The target is a lipocalin-like domain-containing protein from Bacteroidota.

Target sequence: MKKALSLLILILTISACTSDKKQNAIEGTWRLISAETTEKDSTFSTFNAKTKMIKIINDSHFAFFNHDLNNGKDSTAAVFFGGGGKYTLKDSMYTENLEYFSNRQWENNKFEFVVKVKNDTLIQKGIEKVEKLGIDRIIVEKYVREK

Starting antibody Fv, numbered sequentially along each chain: VH: QVQLTESGPGLVAPSQSLSITCTVSGFSLANYSIHWVRQPPGKGLEWLVVIKMFNFVFYNSALKSRLSISKDNSKSQVFLKMNSLQTDDTAMYYCAREHKTFYWGQGTTLTVSS VL: DIELTQSPATLSVTPGDSVSLSCRASQSIKSDLHWYQQKSHESPRLLIKYASTLASGIPSRFSGSGSGTDFTLSINSVETEDFGMYFCQQDKSVRTTFGGGTKLEIK

Predicted starting complex, target first:
Amino acid sequence: MKKALSLLILILTISACTSDKKQNAIEGTWRLISAETTEKDSTFSTFNAKTKMIKIINDSHFAFFNHDLNNGKDSTAAVFFGGGGKYTLKDSMYTENLEYFSNRQWENNKFEFVVKVKNDTLIQKGIEKVEKLGIDRIIVEKYVREK
Amino acid sequence: QVQLTESGPGLVAPSQSLSITCTVSGFSLANYSIHWVRQPPGKGLEWLVVIKMFNFVFYNSALKSRLSISKDNSKSQVFLKMNSLQTDDTAMYYCAREHKTFYWGQGTTLTVSS
Amino acid sequence: DIELTQSPATLSVTPGDSVSLSCRASQSIKSDLHWYQQKSHESPRLLIKYASTLASGIPSRFSGSGSGTDFTLSINSVETEDFGMYFCQQDKSVRTTFGGGTKLEIK
């Protein structure tokens, strides 16, 4: 009787302690390592090695930050931008709502991307369209997991 | 209202360098591509360069070795430099904002003469 | 780069005539062609966008047609204010280019 009751309590305690927090593969901190843009009939690199961009993805939100690696000292090459918002992920379809952006005219646009994670590499591909700014382009970005 | 205003030295000696500024208002320079286009007297339009968002640049291939472009988003200014000027670089120089089509500045005249 | 060839170089007409100006691209640009008018000492004025769409404020006597490599600007019943230079532009490429122009002048 006492041993069976203790085992039942232990089983219930183990079940409570093992409750799952599902973490999708895209969660983490990511550093941009390549970017391509297709606009009109041209495909070109949009990766700038004089900058560092990171993307942070938790279970509900994304954020990104980009700045030049010269501490803003050259006003003609200085870069800073950042933004974020909520996202959904359904299979490989990543949909982000860009609620926050340093470039305010981009805010509240939704973008759909196909995402894939393999060996600590995140590939993000999709269309960026911001009608009021005349933006209509395909982007392909590759990230590595930041340690 | 959208405005683009070019300013430059007006007259420059051969072999010297050109520096022209496009000052913009009524839009955020960070959101749009800016082009430079020139027009020799009595001749057609020649595209020179575009600077896009995030400072990506495409040059006219025939002029690439003599051109450079930069911008300062905080000052709403785009800067064009051209080296090794010759008399056939005499032209009206325009900047233009691309938003599906071009919105043109008024232009500034450069004369290259000894 | 995509070359644009305009013809004729000069077109002499009497007010009231109807005219057509040609622009030919060295490769297909689909409908990514725009037409401008330029009067002496002025910036170019957009007339037609995307081969056939009339720009805001442009009189309906102007029209554009074509796709691919061959494009036409038509002016029905030329008015005295229409004399000047006409340019085509392609922006199919990020490296935009212009035609050499057609001068429309009074006969």

All structures and binding effects described here are computed with a model rather than measured.

Heavy Phe58Leu, in CDR-H2, strengthens predicted binding to the target. Both side chains rest against target Phe44, so this contact does not seem to need an aromatic ring. Light Val94 also gains a backbone hydrogen bond to target Ser42, suggesting that the smaller leucine lets this strand settle against the antibody. The mutant becomes the parent sequence, on which further substitutions are made.

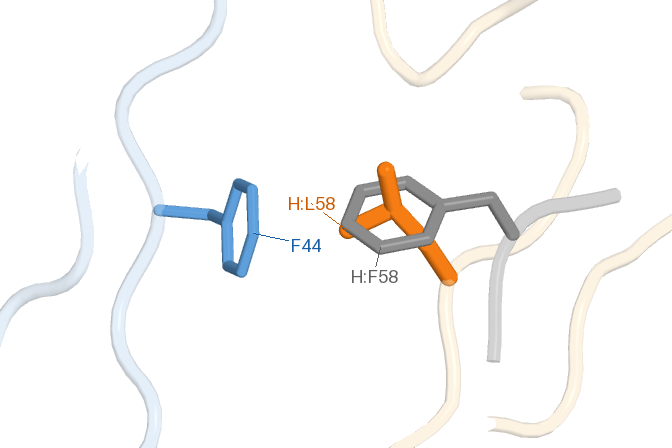
Heavy Phe58Leu beside target Phe44, with the old side chain in gray, the new one in orange and the target in blue. In every panel, a dashed line is a polar contact in that particular model; the description keeps to bonds found in a majority of the models.

The binder with heavy Phe54Ile is predicted to be comparable to the parent sequence. This CDR-H2 position leaves target Phe81 and Phe101 for Thr46. Heavy Met53 and Leu58 lose packing, and light Asp91 loses its salt bridge to target Lys40. New light-chain contacts with target Lys40 and Asp41 may compensate. The substitution is not kept.

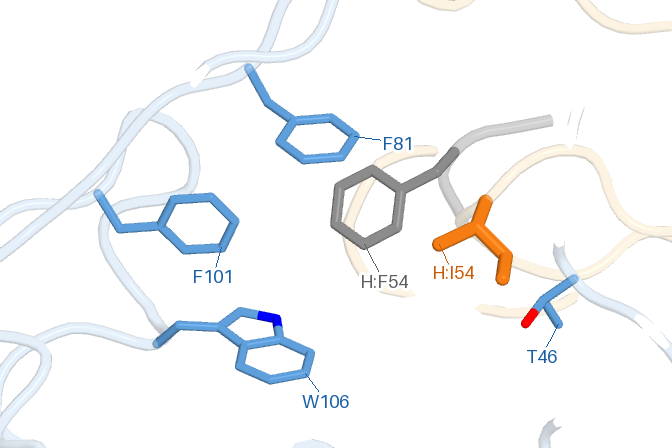
Heavy Phe54Ile with target Thr46, Phe81, Phe101 and Trp106.

Heavy Ala30Ser/light Val94Pro, compared with the parent sequence, is predicted to reduce affinity sharply. Heavy Ala30, in CDR-H1, only grazes target Asn103, whereas light Val94, in CDR-L3, lies against target Glu39, Ser42 and Phe44. The mutant cannot be placed reliably on the target. Proline restricts the backbone and lacks an amide hydrogen, so it may disturb the bond to target Ser42, but its effect is not isolated. Both substitutions are discarded.

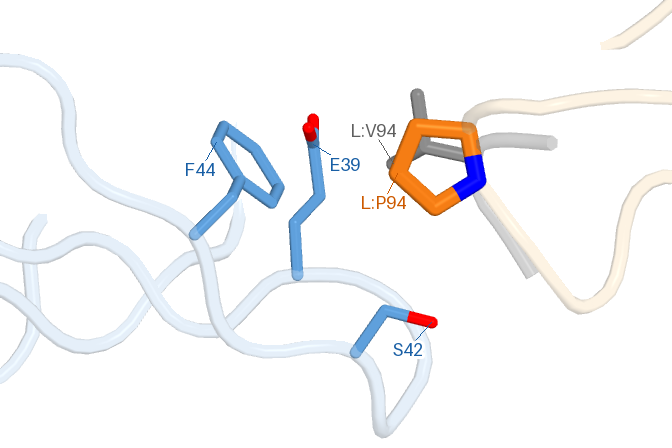
Light Val94Pro with target Glu39, Ser42 and Phe44.

Heavy Phe54Ile/Leu58Ile hardly moves predicted binding. Heavy Ile54 again trades the aromatic patch for target Thr46, and the light Asp91 salt bridge again disappears. Heavy Ile58 still meets target Phe44, suggesting that either branched aliphatic residue can serve there. The parent sequence stands.

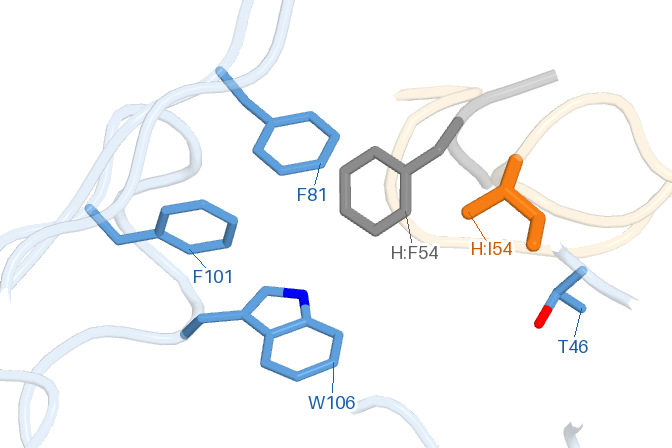
Heavy Phe54Ile among target Thr46, Phe81, Phe101 and Trp106.

Under heavy Glu98Arg/light Val94Glu, predicted binding is severely impaired, and no dependable complex emerges. Heavy Glu98, in CDR-H3, sits near the like charge of target Glu39 but forms a salt bridge with target Lys40, which arginine cannot do. The light-chain substitution meanwhile puts an acid where valine touches target Glu39. Either could be responsible, and neither is kept.

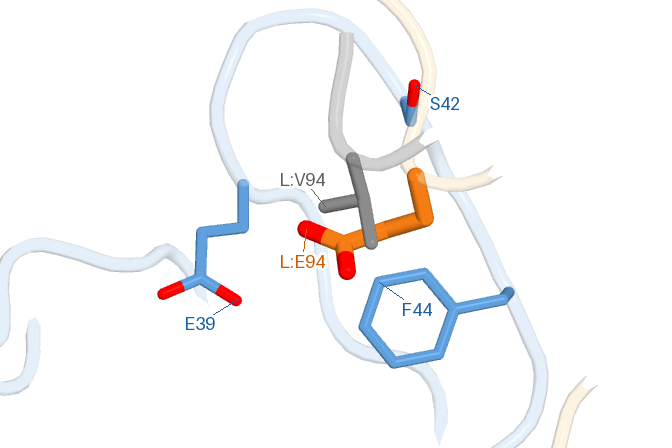
Light Val94Glu with target Glu39, Ser42 and Phe44.

The heavy Lys52Gln/light Ser93Asn mutant is expected to bind less avidly than the parent sequence. In CDR-H2, a salt bridge to target Glu39 gives way to a hydrogen bond and some packing against target Phe44. In CDR-L3, asparagine keeps the hydrogen bond to target Ser42 and adds a backbone one to Lys40. The lost charge pair plausibly outweighs these gains, and the mutant is set aside.

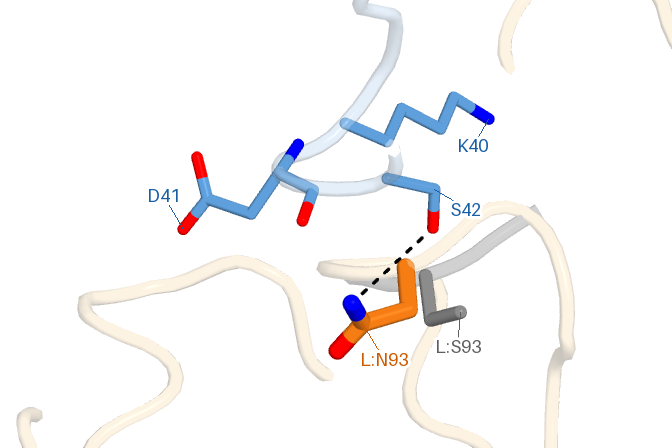
Light Ser93Asn with target Lys40, Asp41 and Ser42.

Light Val94Gln, in CDR-L3, greatly weakens predicted binding. With no trustworthy bound structure, the new contacts are unknown, but this substitution alone is enough to do the damage. The site formed by target Glu39, Ser42 and Phe44 appears to suit a compact nonpolar side chain better than a long polar one. Valine stays.

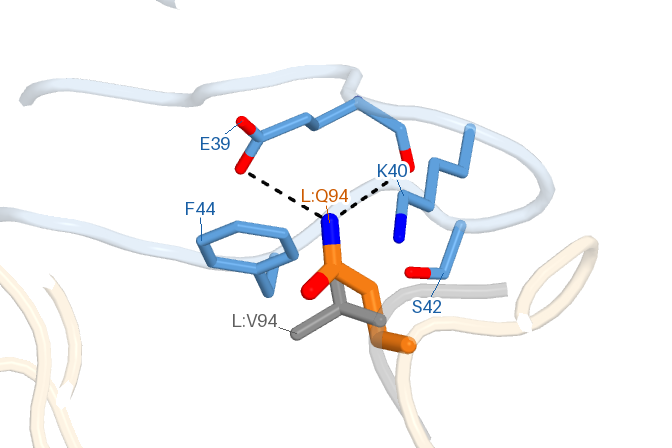
Light Val94Gln with target Glu39, Lys40, Ser42 and Phe44.

The binder with heavy Leu58Met/light Val94Phe is predicted to be far weaker than the parent sequence. Both original residues touch target Phe44, and their replacements yield no reliable binding mode. If the light-chain change is the cause, as the glutamine result suggests, hydrophobicity is not enough there and size matters too. The pair is dropped.

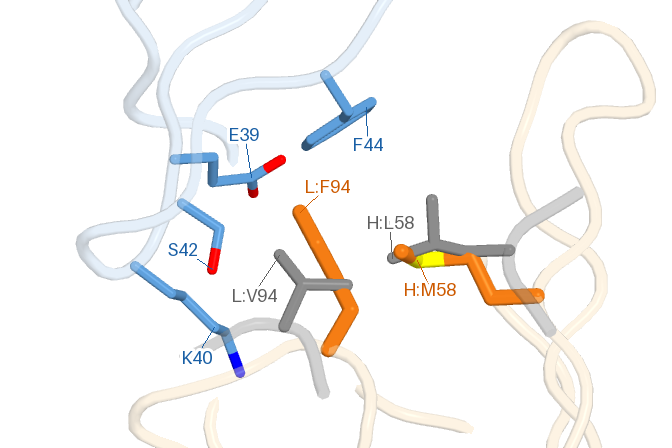
Heavy Leu58Met/light Val94Phe with target Glu39, Lys40, Ser42 and Phe44.

Heavy Asn31Asp/Phe56Val, compared with the parent sequence, is predicted to enhance affinity greatly. In CDR-H1, aspartate preserves the hydrogen bonds to target Asn103 and Gln105 and the contact with Leu133. In CDR-H2, valine retains target Phe44 and Thr46 but releases Ser45. Heavy Ala30 gains a backbone hydrogen bond to target Asn103, while heavy Met53 leaves target Ile135. Less bulk may help the loops seat, though these modest shifts do not fully explain the gain or assign it to either substitution. Both enter the parent sequence.

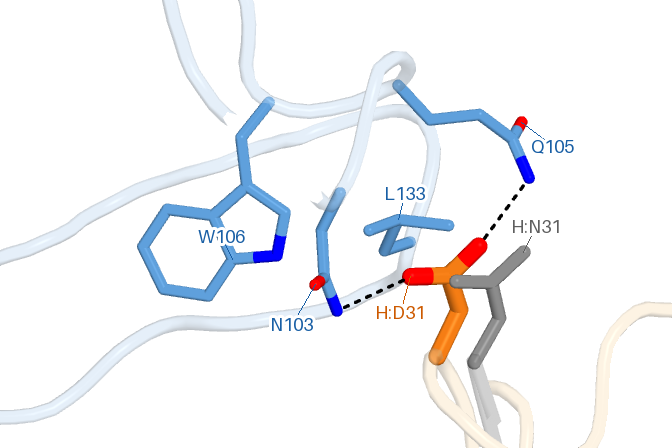
Heavy Asn31Asp with target Asn103, Gln105, Trp106 and Leu133.

Heavy His99Phe/light Ser93Thr improves predicted binding. In CDR-H3, histidine touches target Leu133 and hydrogen bonds to its backbone. Phenylalanine gives up that bond but spreads across target Lys132, Leu133 and Gly134. Light Thr93 loses the hydrogen bond to target Ser42 and makes only marginal contact. Broader nonpolar packing is thus the likelier, though unproven, source of the gain. Both substitutions are carried forward.

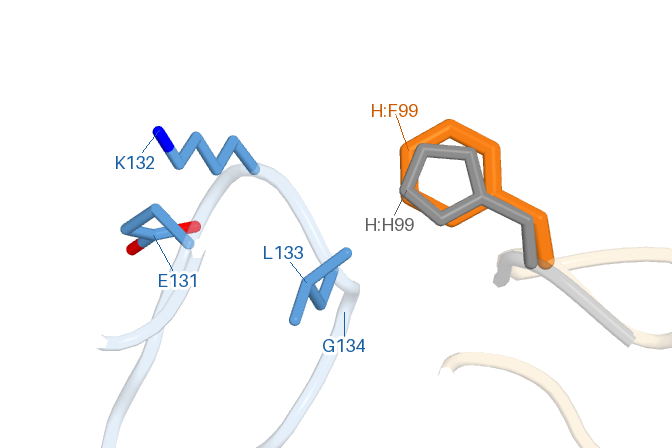
Heavy His99Phe with target Glu131, Lys132, Leu133 and Gly134.

Under heavy Ser33Gly/light Val94Ala, predicted binding is impaired. Heavy position 33, in CDR-H1, has no lasting target contact in either form. Light Ala94 keeps the backbone bond to target Ser42 but loses valine's packing against Glu39 and Ser42, and new contacts elsewhere do not rescue the mutant. Alanine is probably too small, although glycine may also loosen the heavy-chain loop. Neither is retained.

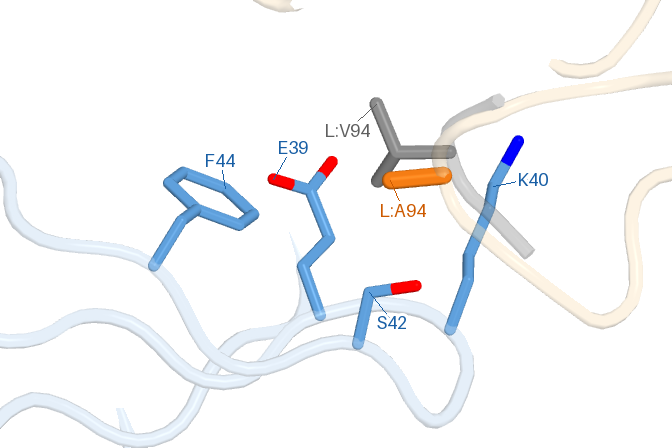
Light Val94Ala with target Glu39, Lys40, Ser42 and Phe44.

The heavy Met53Gln/light Arg95Tyr mutant is expected to bind more avidly than the parent sequence. In CDR-H2, methionine's packing against target Trp106 gives way to a glancing contact with Ile135. Light position 95, in CDR-L3, only brushes target Ser42 before and after. Light Val94 regains target Phe44, but heavy Asp31 loses its hydrogen bonds to target Asn103 and Gln105. The contacts do not explain the improvement. This mutant becomes the parent sequence.

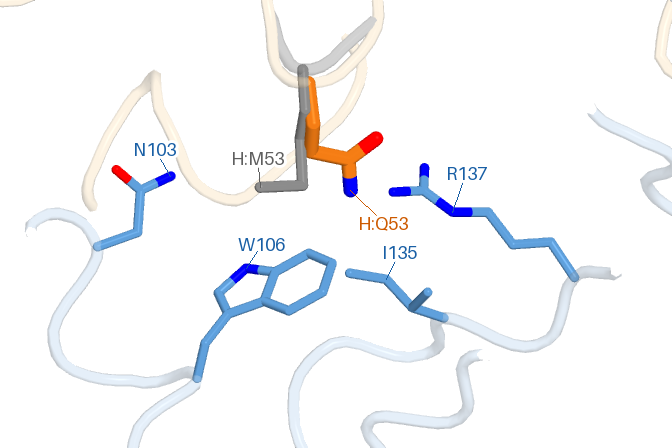
Heavy Met53Gln with target Asn103, Trp106, Ile135 and Arg137.

Heavy Tyr32Phe/light Tyr95Asp, in CDR-H1 and CDR-L3, leaves predicted binding much as it is. Either ring at heavy position 32 meets target Leu133. Light position 95 stays at the fringe of target Ser42, which may explain why it tolerates an acid. The pair is not adopted.

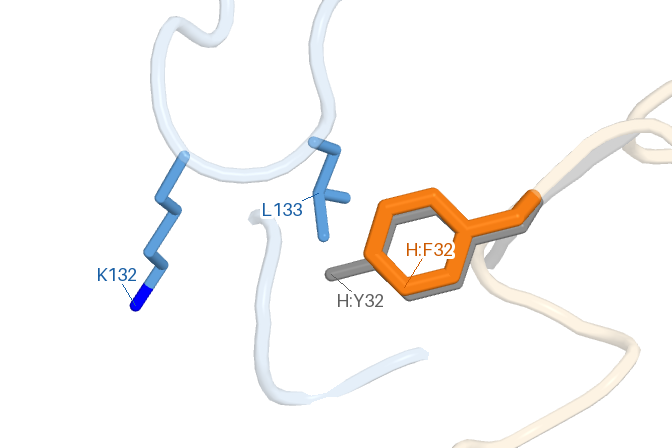
Heavy Tyr32Phe with target Lys132 and Leu133.

The binder with heavy Tyr32Phe alone is predicted to be comparable to the parent sequence. Packing against target Leu133 persists, so the hydroxyl appears dispensable. A hydrogen bond from heavy framework Asp72 to target Ser75 is lost without evident cost. Tyrosine stays.

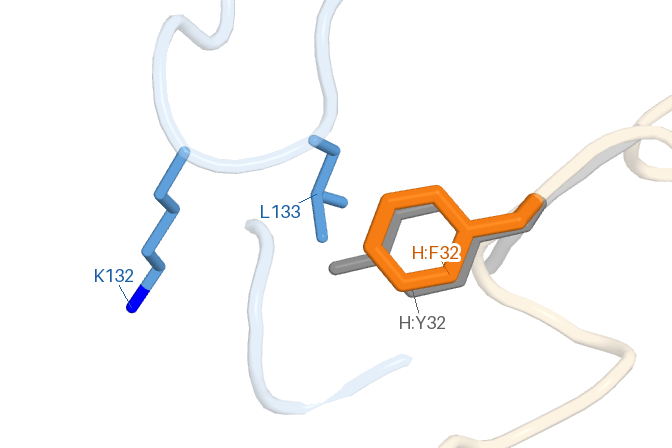
Heavy Tyr32Phe beside target Lys132 and Leu133.

Heavy Asp31Ala/light Asp91Leu, compared with the parent sequence, is predicted to reduce affinity. Heavy Ala31 still touches target Leu133, but light Leu91, in CDR-L3, replaces the salt bridge to target Lys40 with a backbone hydrogen bond. Removing this acid may be costly. However, the heavy Phe54Ile mutants lose the same bridge without penalty, so the heavy-chain substitution may matter too. Both aspartates stay.

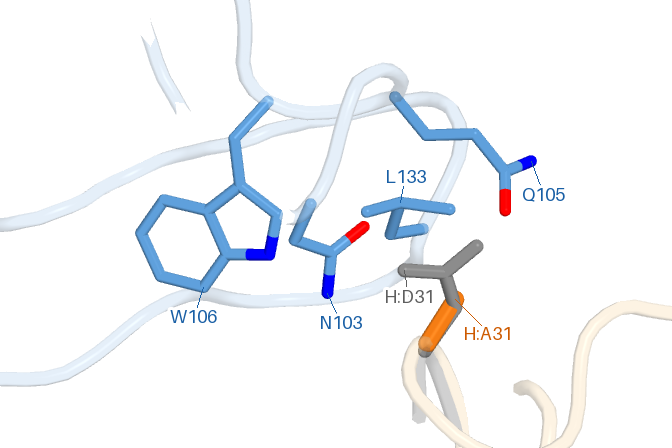
Heavy Asp31Ala with target Asn103, Gln105, Trp106 and Leu133.

Heavy Asn55Ser makes little difference to predicted binding. This CDR-H2 asparagine only skims target Thr76 and Val79, and serine makes no persistent contact, so there is apparently little to lose. The parent sequence is unchanged.

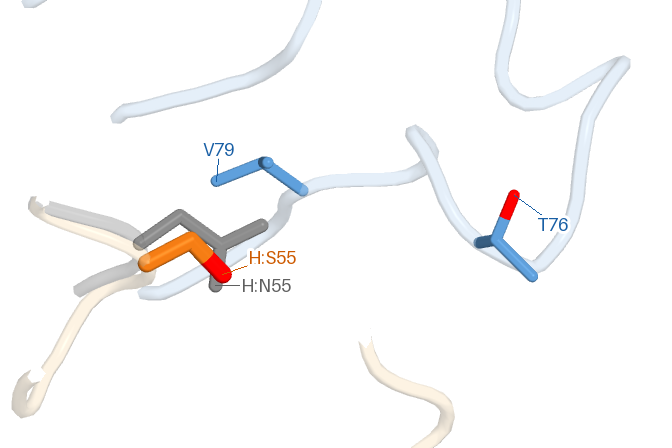
Heavy Asn55Ser with target Thr76 and Val79.

The best design overall carries heavy Asn31Asp/Met53Gln/Phe56Val/Phe58Leu/His99Phe and light Ser93Thr/Arg95Tyr. It is predicted to bind far better than the starting antibody, through a confidently modelled interface.

Final sequence: VH: QVQLTESGPGLVAPSQSLSITCTVSGFSLADYSIHWVRQPPGKGLEWLVVIKQFNVVLYNSALKSRLSISKDNSKSQVFLKMNSLQTDDTAMYYCAREFKTFYWGQGTTLTVSS VL: DIELTQSPATLSVTPGDSVSLSCRASQSIKSDLHWYQQKSHESPRLLIKYASTLASGIPSRFSGSGSGTDFTLSINSVETEDFGMYFCQQDKTVYTTFGGGTKLEIK

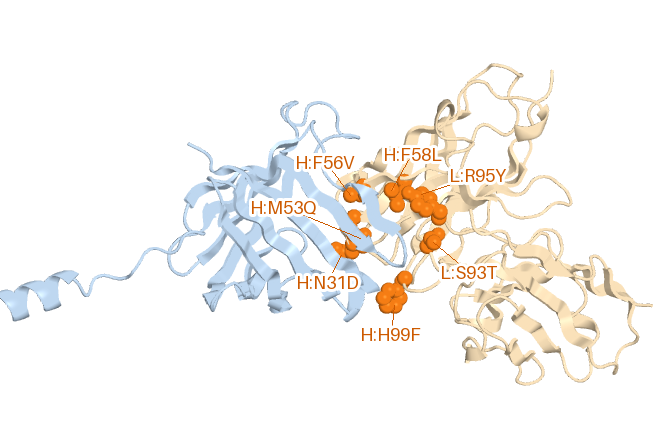
The whole final complex, with the target in pale blue, the binder in pale orange and side chains that differ from the start as orange spheres.

The predictions favor a binder that fits closely along target Glu39 to Phe44. Light position 94 appears the most demanding and is best served by valine, with its backbone bonded to target Ser42. Complementary charges surround it: heavy Lys52 pairs with target Glu39, heavy Glu98 and light Asp91 with target Lys40, and light Lys92 with target Asp41.

Elsewhere, the favored design places aliphatic side chains at heavy positions 56 and 58 against target Phe44, and aromatic rings at heavy positions 32 and 99, along with heavy Asp31, against target Leu133. Several of these preferences rest on paired substitutions. Heavy Phe54 covers target Phe81, Phe101 and Trp106, though isoleucine is tolerated, and heavy position 55 and light position 95 also allow variation. The predictions argue against enlarging or shrinking light Val94 or replacing it with proline and, more tentatively, against removing or reversing the charges that face target Glu39 and Lys40.